The target is bacterial 7-cyano-7-deazaguanine synthase.

Target sequence: MSKALIVFSGGQDSTTCLAYALKHYDEVETITFHYNQRHAEEVEIAQKIAKDFNVKNIVVDVSLINDLTENALTRDIDIESSGDVPNTFVPGRNILFFNIASIAAYQIGADTIVTGVSDTDYSGYPDCRNEFVVALEEAIRLGLDRHIKIDTPLMDKDKSEVWEMADDLDVFQYIKEETLTCYNGIKGSGCGECPACILRNEGLKQYERKKSN

Starting minibinder sequence: QDFSGGTSAERFRRKLERFKELLARYQASGDEELKDELFELRNLIMRERRRARGSDDEEVRRRVEEDLEELREYVREFYIAINPRMAHFFPQ

This is the structural model for those sequences.
């Protein structure tokens, strides 16, 4: 009996991974990380989506990371009042998330962690690269004395291919309408201005053009 | 579109040079058709990277990974040209 724990934010990528995992594993649970009060809506949407898919969702508070870097970044300085999207990038975030997920996976008897990281995403994040995932999986194996696989179904996919995958999994309309990728908290096509919205919406445009050809 | 022969590393480089040319024109004009073309070309370039990573030839793999950093810089400039505030979403 195979069991997977999905690193789950309720966005396009992680929800596609949830649908993927439900077809590939006998049991599926989800884990969501909460580290920024400004994004509480994201956690609520992740919980709603997990409920819609009839899977368990565990929410883990990791706000301690804010003490290391974000106190300077989350101080009430005019970042929000400037109308600009705040810089909330946290270097190495997935180092923390995947290690916590491995502890949770061990506790629940999951043999696999599924995550929506991509080496094709030009965000430039080192903690989304395949070489990082491979090295971390080995470190976890040594540290837990148990092999927990890190499955990365989106690693080689561009955004249009992620939409294609969602369509192949029969969740295209659900993901289009119900997931939250937008940094500004607007579901679906989002605000249209942030990098996440732009990449998501252009991927959709390219997929729909490919589909009609 | 450049489907000429050569290795995937050479096709990556040629498409990257094309991307740079189209980006300069987009920055000058704001032409929405150029924007669409740049998104498509970016995806085609990353498919060349995917092909290169499957290559038995270590030099092909190495050259593409070296050139990938240059692509990342131009893609960042492309996104900034779409909306200057996108600079806040990318690591430096």
């Amino acid at each position: 009996m195979s069991k997977a724990l999905i690193v789950f934010s309720g966005g396009q990528d992680s929800t596609t991974c949830l649908a993927y995992a439900l077809k590939h594993y006998d049991e599926v649970e989800t884990i969501t990380f909460h580290y920024n009060q400004r994004h509480a809506e994201e956690v609520e949407i992740a919980q709603k989506i997990a409920k819609d898919f009839n899977v368990k969702n565990i929410v883990v508070d990791v706000s301690l990371i804010n003490d290391l870097t974000e106190n300077a970044l989350t101080r009430d300085i005019d970042i929000e009042s400037s109308g600009d999207v705040p810089n909330t990038f946290v270097p190495g975030r997935n180092i923390l998330f995947f290690n916590i997920a491995s502890i949770a996976a061990y506790q629940i008897g999951a043999d696999t962690i599924v995550t929506g990281v991509s080496d094709t995403d030009y965000s430039g994040y080192p903690d989304c690269r395949n070489e990082f995932v491979v090295a971390l999986e080995e470190a976890i194996r040594l540290g837990l004395d148990r092999h927990i696989k890190i499955d990365t179904p989106l690693m080689d996919k561009d955004k249009s291919e992620v939409w294609e995958m969602a369509d192949d999994l029969d969740v295209f309309q659900y993901i289009k309408e119900e997931t939250l990728t937008c940094y500004n908290g607007i579901k679906g096509s989002g605000c249209g201005e942030c990098p996440a919205c732009i990449l998501r919406n252009e991927g959709l445009k390219q997929y729909e053009r490919k589909k009609s050809n | 579109q450049d489907f000429s022969g050569g290795t995937s590393a050479e096709r990556f480089r040629r498409k990257l040079e094309r991307f740079k040319e189209l980006l300069a024109r987009y920055q000058a004009s704001g032409d929405e058709e150029l924007k669409d073309e740049l998104f498509e070309l970016r995806n085609l370039i990353m498919r060349e990277r995917r092909r290169a990573r499957g290559s038995d030839d270590e030099e092909v793999r190495r050259r593409v990974e070296e050139d990938l950093e240059e692509l990342r810089e131009y893609v960042r400039e492309f996104y900034i040209a779409i909306n200057p505030r996108m600079a806040h979403f990318f690591p430096q």

All complexes described here are computed models, and the binding outcomes drawn from them are predictions, not measurements.

The first step puts valine in place of Met46 on the binder's second helix and alanine in place of Pro91 in its tail. The variant comes out level with the start in the prediction. Valine keeps the contact with target Thr120 and adds Tyr122, while alanine trades packing against target Gly124 for a backbone hydrogen bond with Ser123. Gains and losses may cancel, and the start remains the running best.

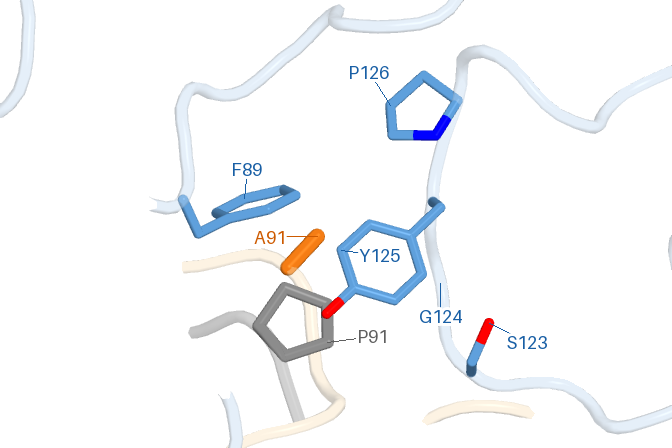
Alanine in place of Pro91 near target Ser123, Gly124 and Tyr125, with the old side chain gray, the new one orange and target residues blue. Throughout, dashed lines are the polar contacts of just the one model drawn; a bond that most other predictions lack is treated as absent in the text.

With glycine in place of Asp36 on the second helix and tyrosine in place of Phe90 in the tail, the design falls far behind. Glycine forfeits the salt bridges to target Lys205 and Arg209 and may also loosen the helix. Tyrosine settles against target Ser123, but its effect cannot be separated.

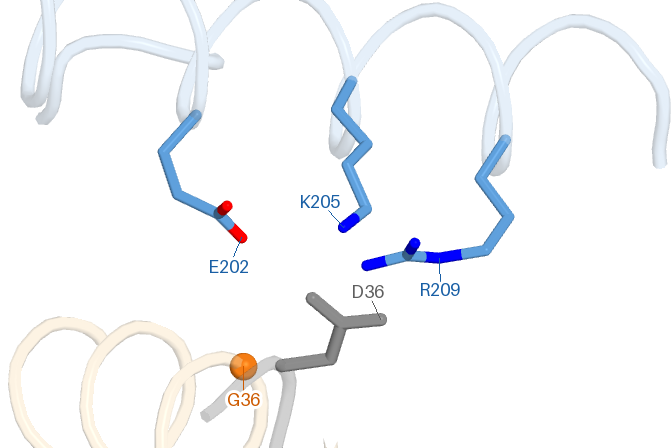
Glycine in place of Asp36, beside target Glu202, Lys205 and Arg209.

The next step tries glutamine in place of Asp36 and asparagine in place of Arg50, along the same helix, and comes out far behind. The model cannot place this binder reliably. Neutral amides cannot reproduce the salt bridges from Asp36 to target Lys205 and Arg209 or from Arg50 to target Glu161, a plausible cause.

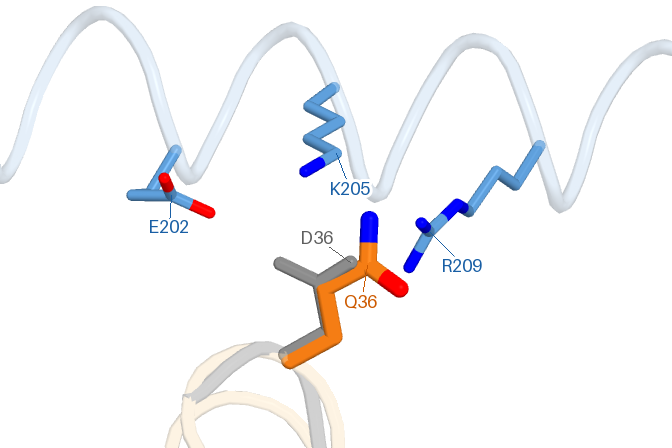
Glutamine in place of Asp36, overlaid on the earlier pose near target Glu202, Lys205 and Arg209.

Isoleucine in place of Asp36, phenylalanine in place of Tyr79 on the third helix and leucine in place of Phe89 on the fourth leave the binder far behind. The aspartate's salt bridges vanish again. Phenylalanine still meets target Leu199, but leucine lacks the earlier contacts with target Tyr125 and Tyr183, so several losses may contribute.

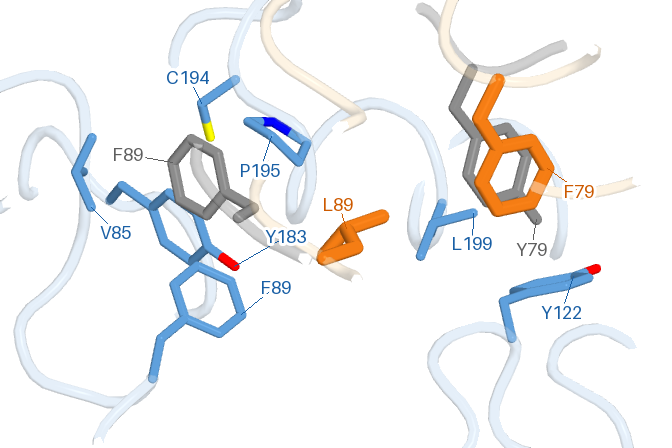
Leucine in place of Phe89 and phenylalanine in place of Tyr79, among target Tyr122, Tyr183, Pro195 and Leu199.

Tryptophan in place of Phe39 and valine in place of Met46, both on the second helix, come out ahead in the prediction. The larger ring reaches target Leu199 as well as Glu202, and valine again adds target Tyr122. Since valine brings no net gain in the first step, extra nonpolar burial by tryptophan is a tempting explanation, though neither change is tested alone. Both enter the running best.

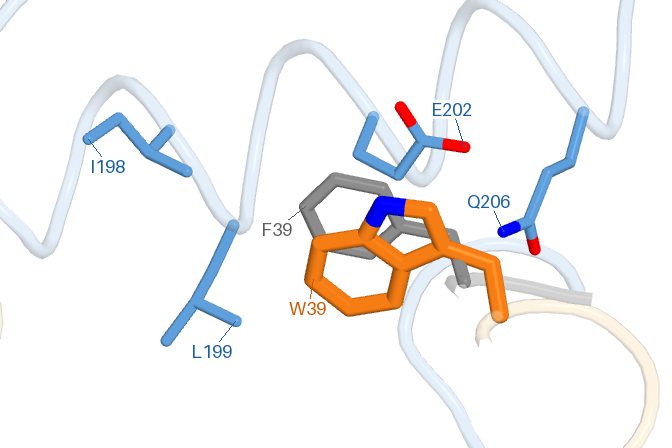
Tryptophan in place of Phe39, near target Ile198, Leu199 and Glu202.

On the third helix, tyrosine in place of Leu68, aspartate in place of Leu71 and methionine in place of Arg72 put the design far behind. No dependable binding arrangement emerges. All three original side chains rest against target Tyr122, and Arg72 also pairs with target Asp119. Removing that pair while setting a carboxylate beside the ring probably disrupts the site.

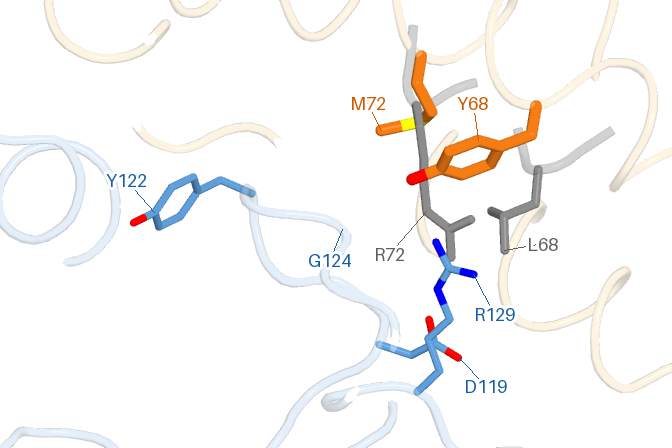
Methionine in place of Arg72 and tyrosine in place of Leu68, around target Asp119, Tyr122 and Arg129.

A variant with alanine in place of Arg42 on the second helix and methionine in place of Pro91 in the tail comes out behind. Alanine gives up a salt bridge to target Asp121 and packing against Tyr122, making only a backbone hydrogen bond to the latter. Methionine touches more of the target than proline does, so broader contact is no guarantee of improvement.

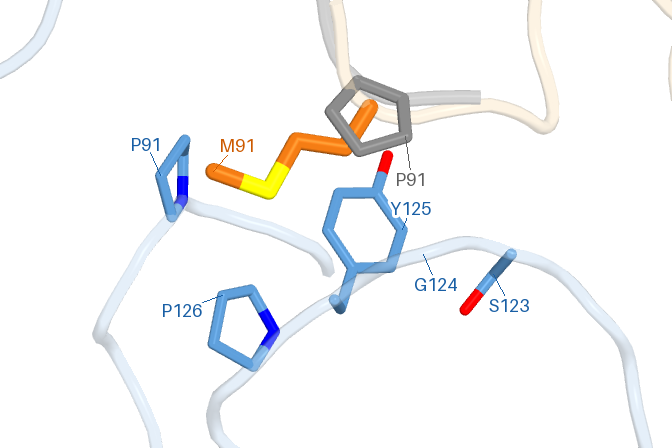
Methionine in place of binder Pro91, beside target Pro91, Gly124, Tyr125 and Pro126.

Glutamate in place of Asp36, combined with phenylalanine in place of Met86 and glycine in place of His88 on the fourth helix, roughly ties the running best and is not kept. Glutamate preserves both salt bridges, suggesting that charge matters more here than length. Phenylalanine covers the same target patch as methionine (Pro195, Ile198 and Leu199), while glycine exchanges contact with target Val85 for hydrogen bonding to Thr88.

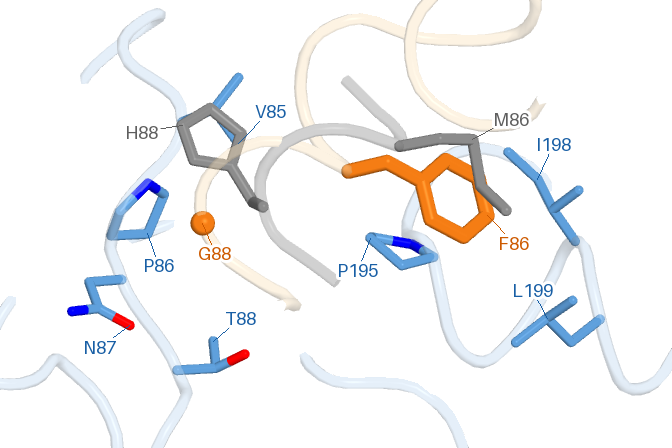
Phenylalanine in place of Met86 and glycine in place of His88, near target Val85, Thr88, Pro195 and Ile198.

The binder slips behind with histidine in place of Trp39 and tyrosine in place of Pro91. The smaller, more polar histidine retains target Glu202 but no longer reaches Leu199. Tyrosine finds no lasting partner, whereas proline lies against target Gly124 and Tyr125. Either loss could be responsible.

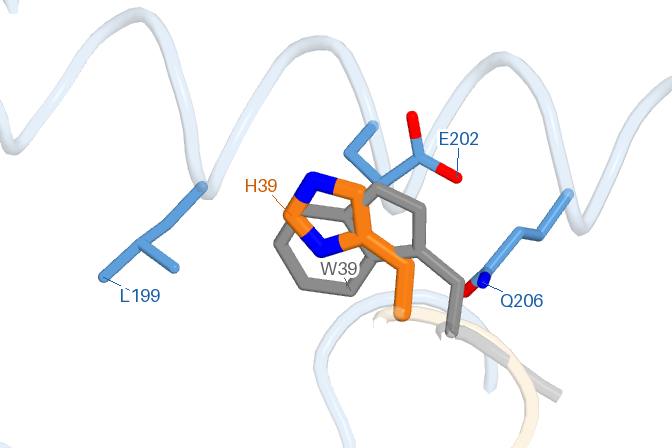
Histidine in place of Trp39, beside target Leu199, Glu202 and Gln206.

Histidine in place of Leu68 and glutamine in place of Arg76 on the third helix, with serine in place of Asn83 in the following loop, come out ahead. Unlike the unengaged arginine, glutamine hydrogen-bonds to the backbone of target Tyr122 and Ser123. Histidine maintains packing against target Tyr122, and serine only grazes target Glu193 and Ile198. The new hydrogen bonds may help, but the gain belongs to the three changes together, and all are carried forward.

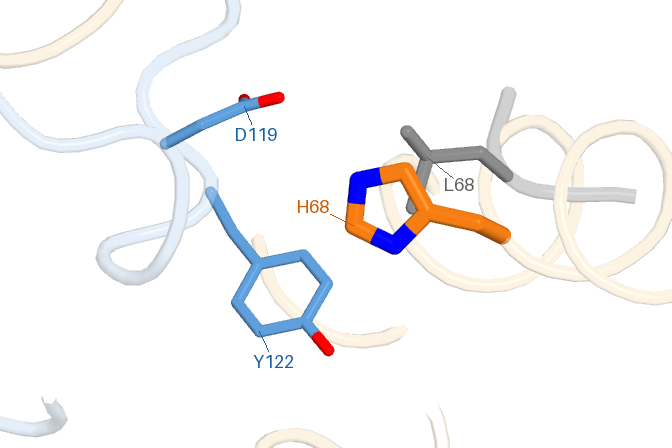
Histidine in place of Leu68, near target Asp119 and Tyr122.

The prediction hardly moves with proline in place of Glu58 on the third helix and alanine in place of Arg85 on the fourth, so the running best stands. Position 58 has no stable contact in either form, and position 85 merely brushes target Glu193 and Pro195, consistent with peripheral roles.

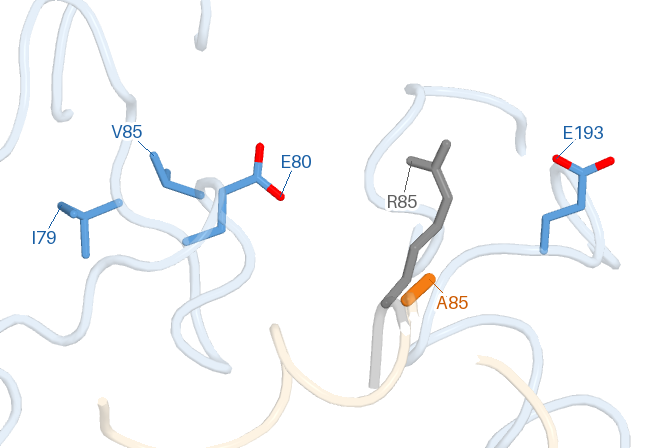
Alanine in place of Arg85, near target Val85 and Glu193.

Lysine in place of Arg50 and arginine in place of Leu71 send the design far behind, with its position on the target unresolved. Lysine keeps the charge but may not match arginine's ability to engage both target Glu161 and the Asp156 backbone. Equally, a long charged side chain at 71 may fit poorly against target Tyr122.

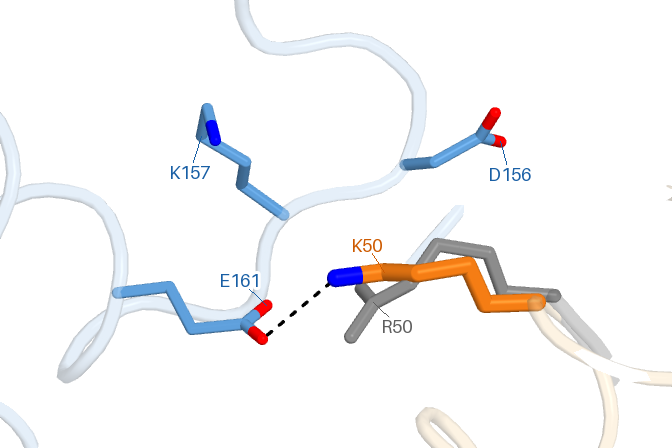
Lysine in place of Arg50, beside target Asp156, Lys157 and Glu161.

Given glutamate in place of Asn43 on the second helix and arginine in place of Phe89, the binder comes out behind. Glutamate loses the hydrogen bond to target Gln206 and brings negative charge close to Asp158. Arginine gains a salt bridge to target Asp121 and hydrogen bonds to Ser123 and Tyr183. Repulsion at 43, or the cost of burying charge at 89, may outweigh these gains.

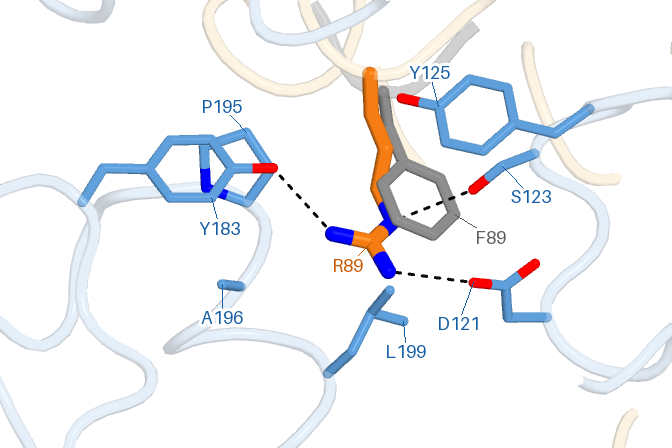
Arginine in place of binder Phe89, among target Asp121, Ser123, Tyr183 and Pro195.

Another step puts threonine in place of Arg49 on the second helix and valine in place of Leu71, and lands far behind. Threonine loses the salt bridge and backbone hydrogen bond to target Asp119, while valine still touches target Tyr122. The lost pairing is a likely contributor, although both new residues are beta-branched and could also destabilize their helices.

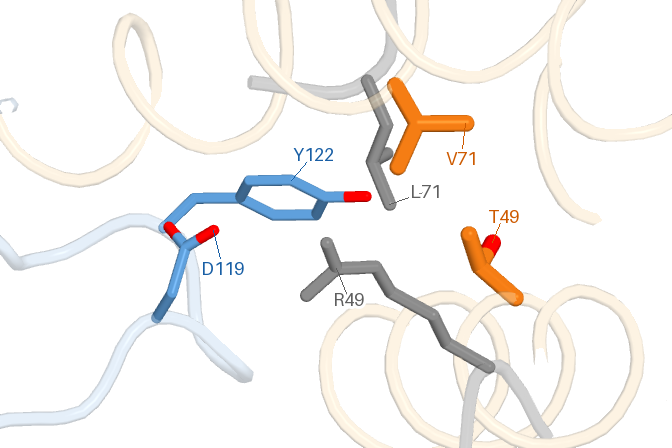
Threonine in place of Arg49 and valine in place of Leu71, beside target Asp119 and Tyr122.

Near the binder's end, glycine in place of His88, tyrosine in place of Phe89 and alanine in place of Pro91 come out about even and are not adopted. Glycine lets go of target Val85, tyrosine preserves the ring's packing and adds hydrogen bonds to target Asp121 and Tyr125, and alanine stays against target Gly124 and Tyr125. Much of the local fit survives, which may explain the tie.

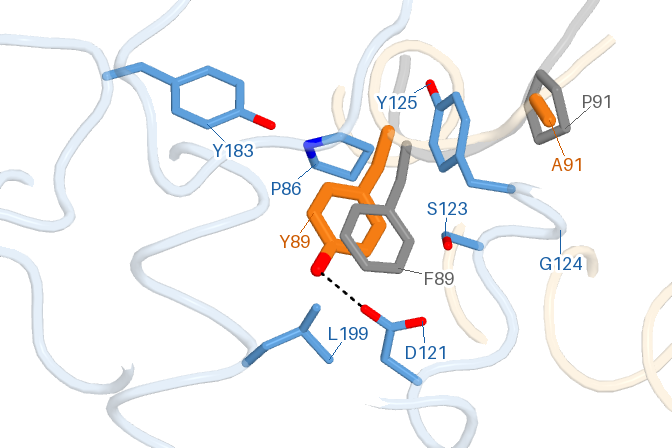
Tyrosine in place of Phe89 and alanine in place of Pro91, near target Asp121, Ser123 and Tyr125.

Leucine in place of Arg72 and phenylalanine in place of Gln76 fall behind in the prediction. Leucine removes a positive charge near target Arg129, but binder positions 42, 68, 71 and 72 all lose their packing against target Tyr122. Phenylalanine's side chain cannot supply glutamine's hydrogen bonds. These losses apparently exceed any relief from repulsion.

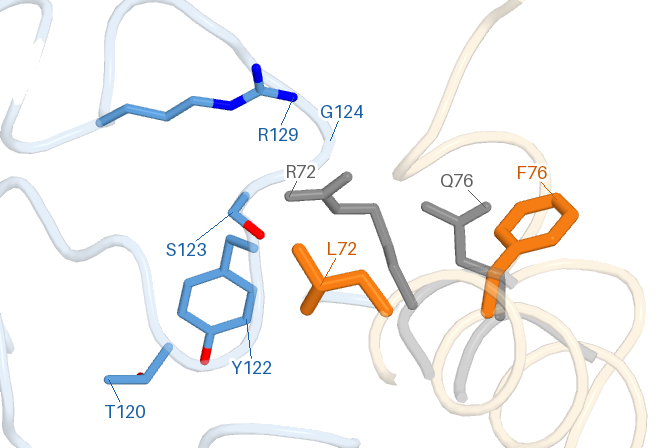
Leucine in place of Arg72 and phenylalanine in place of Gln76, near target Tyr122, Ser123 and Arg129.

The best design overall comes from the tenth step. It carries Trp39, Val46, His68, Gln76 and Ser83, and comes out ahead of the start with a confidently predicted interface.

Final sequence: QDFSGGTSAERFRRKLERFKELLARYQASGDEELKDELWELRNLIVRERRRARGSDDEEVRRRVEEDHEELREYVQEFYIAISPRMAHFFPQ

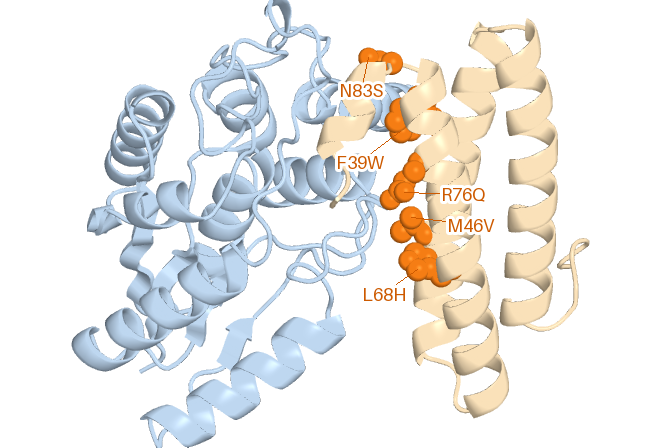
The final complex, with the target pale blue, the binder pale orange and side chains that differ from the start as orange spheres.

The predictions favor a second helix that complements the target's charges: an acid at 36 facing target Lys205, a neutral amide at 43 near target Asp158, and arginines at 47, 49 and 50 facing target Asp119, Asp158 and Glu161. They also favor enclosing target Tyr122 with binder Arg42, Val46, His68, Leu71 and Arg72, with Gln76 bonding to the adjacent backbone. The target's nonpolar patch of Pro195, Ile198 and Leu199 suits a large aromatic at binder position 39, methionine or phenylalanine at 86, and phenylalanine or tyrosine at 89. Binder positions 58, 85 and 88 appear tolerant.

Because every step combines changes, these preferences remain inferences. The patterns to avoid are those of the designs predicted to fall behind: removing the second helix's salt bridges, putting an acid at 43, introducing charge at 71 or 89, adding bulk at 91, and opening the enclosure around target Tyr122.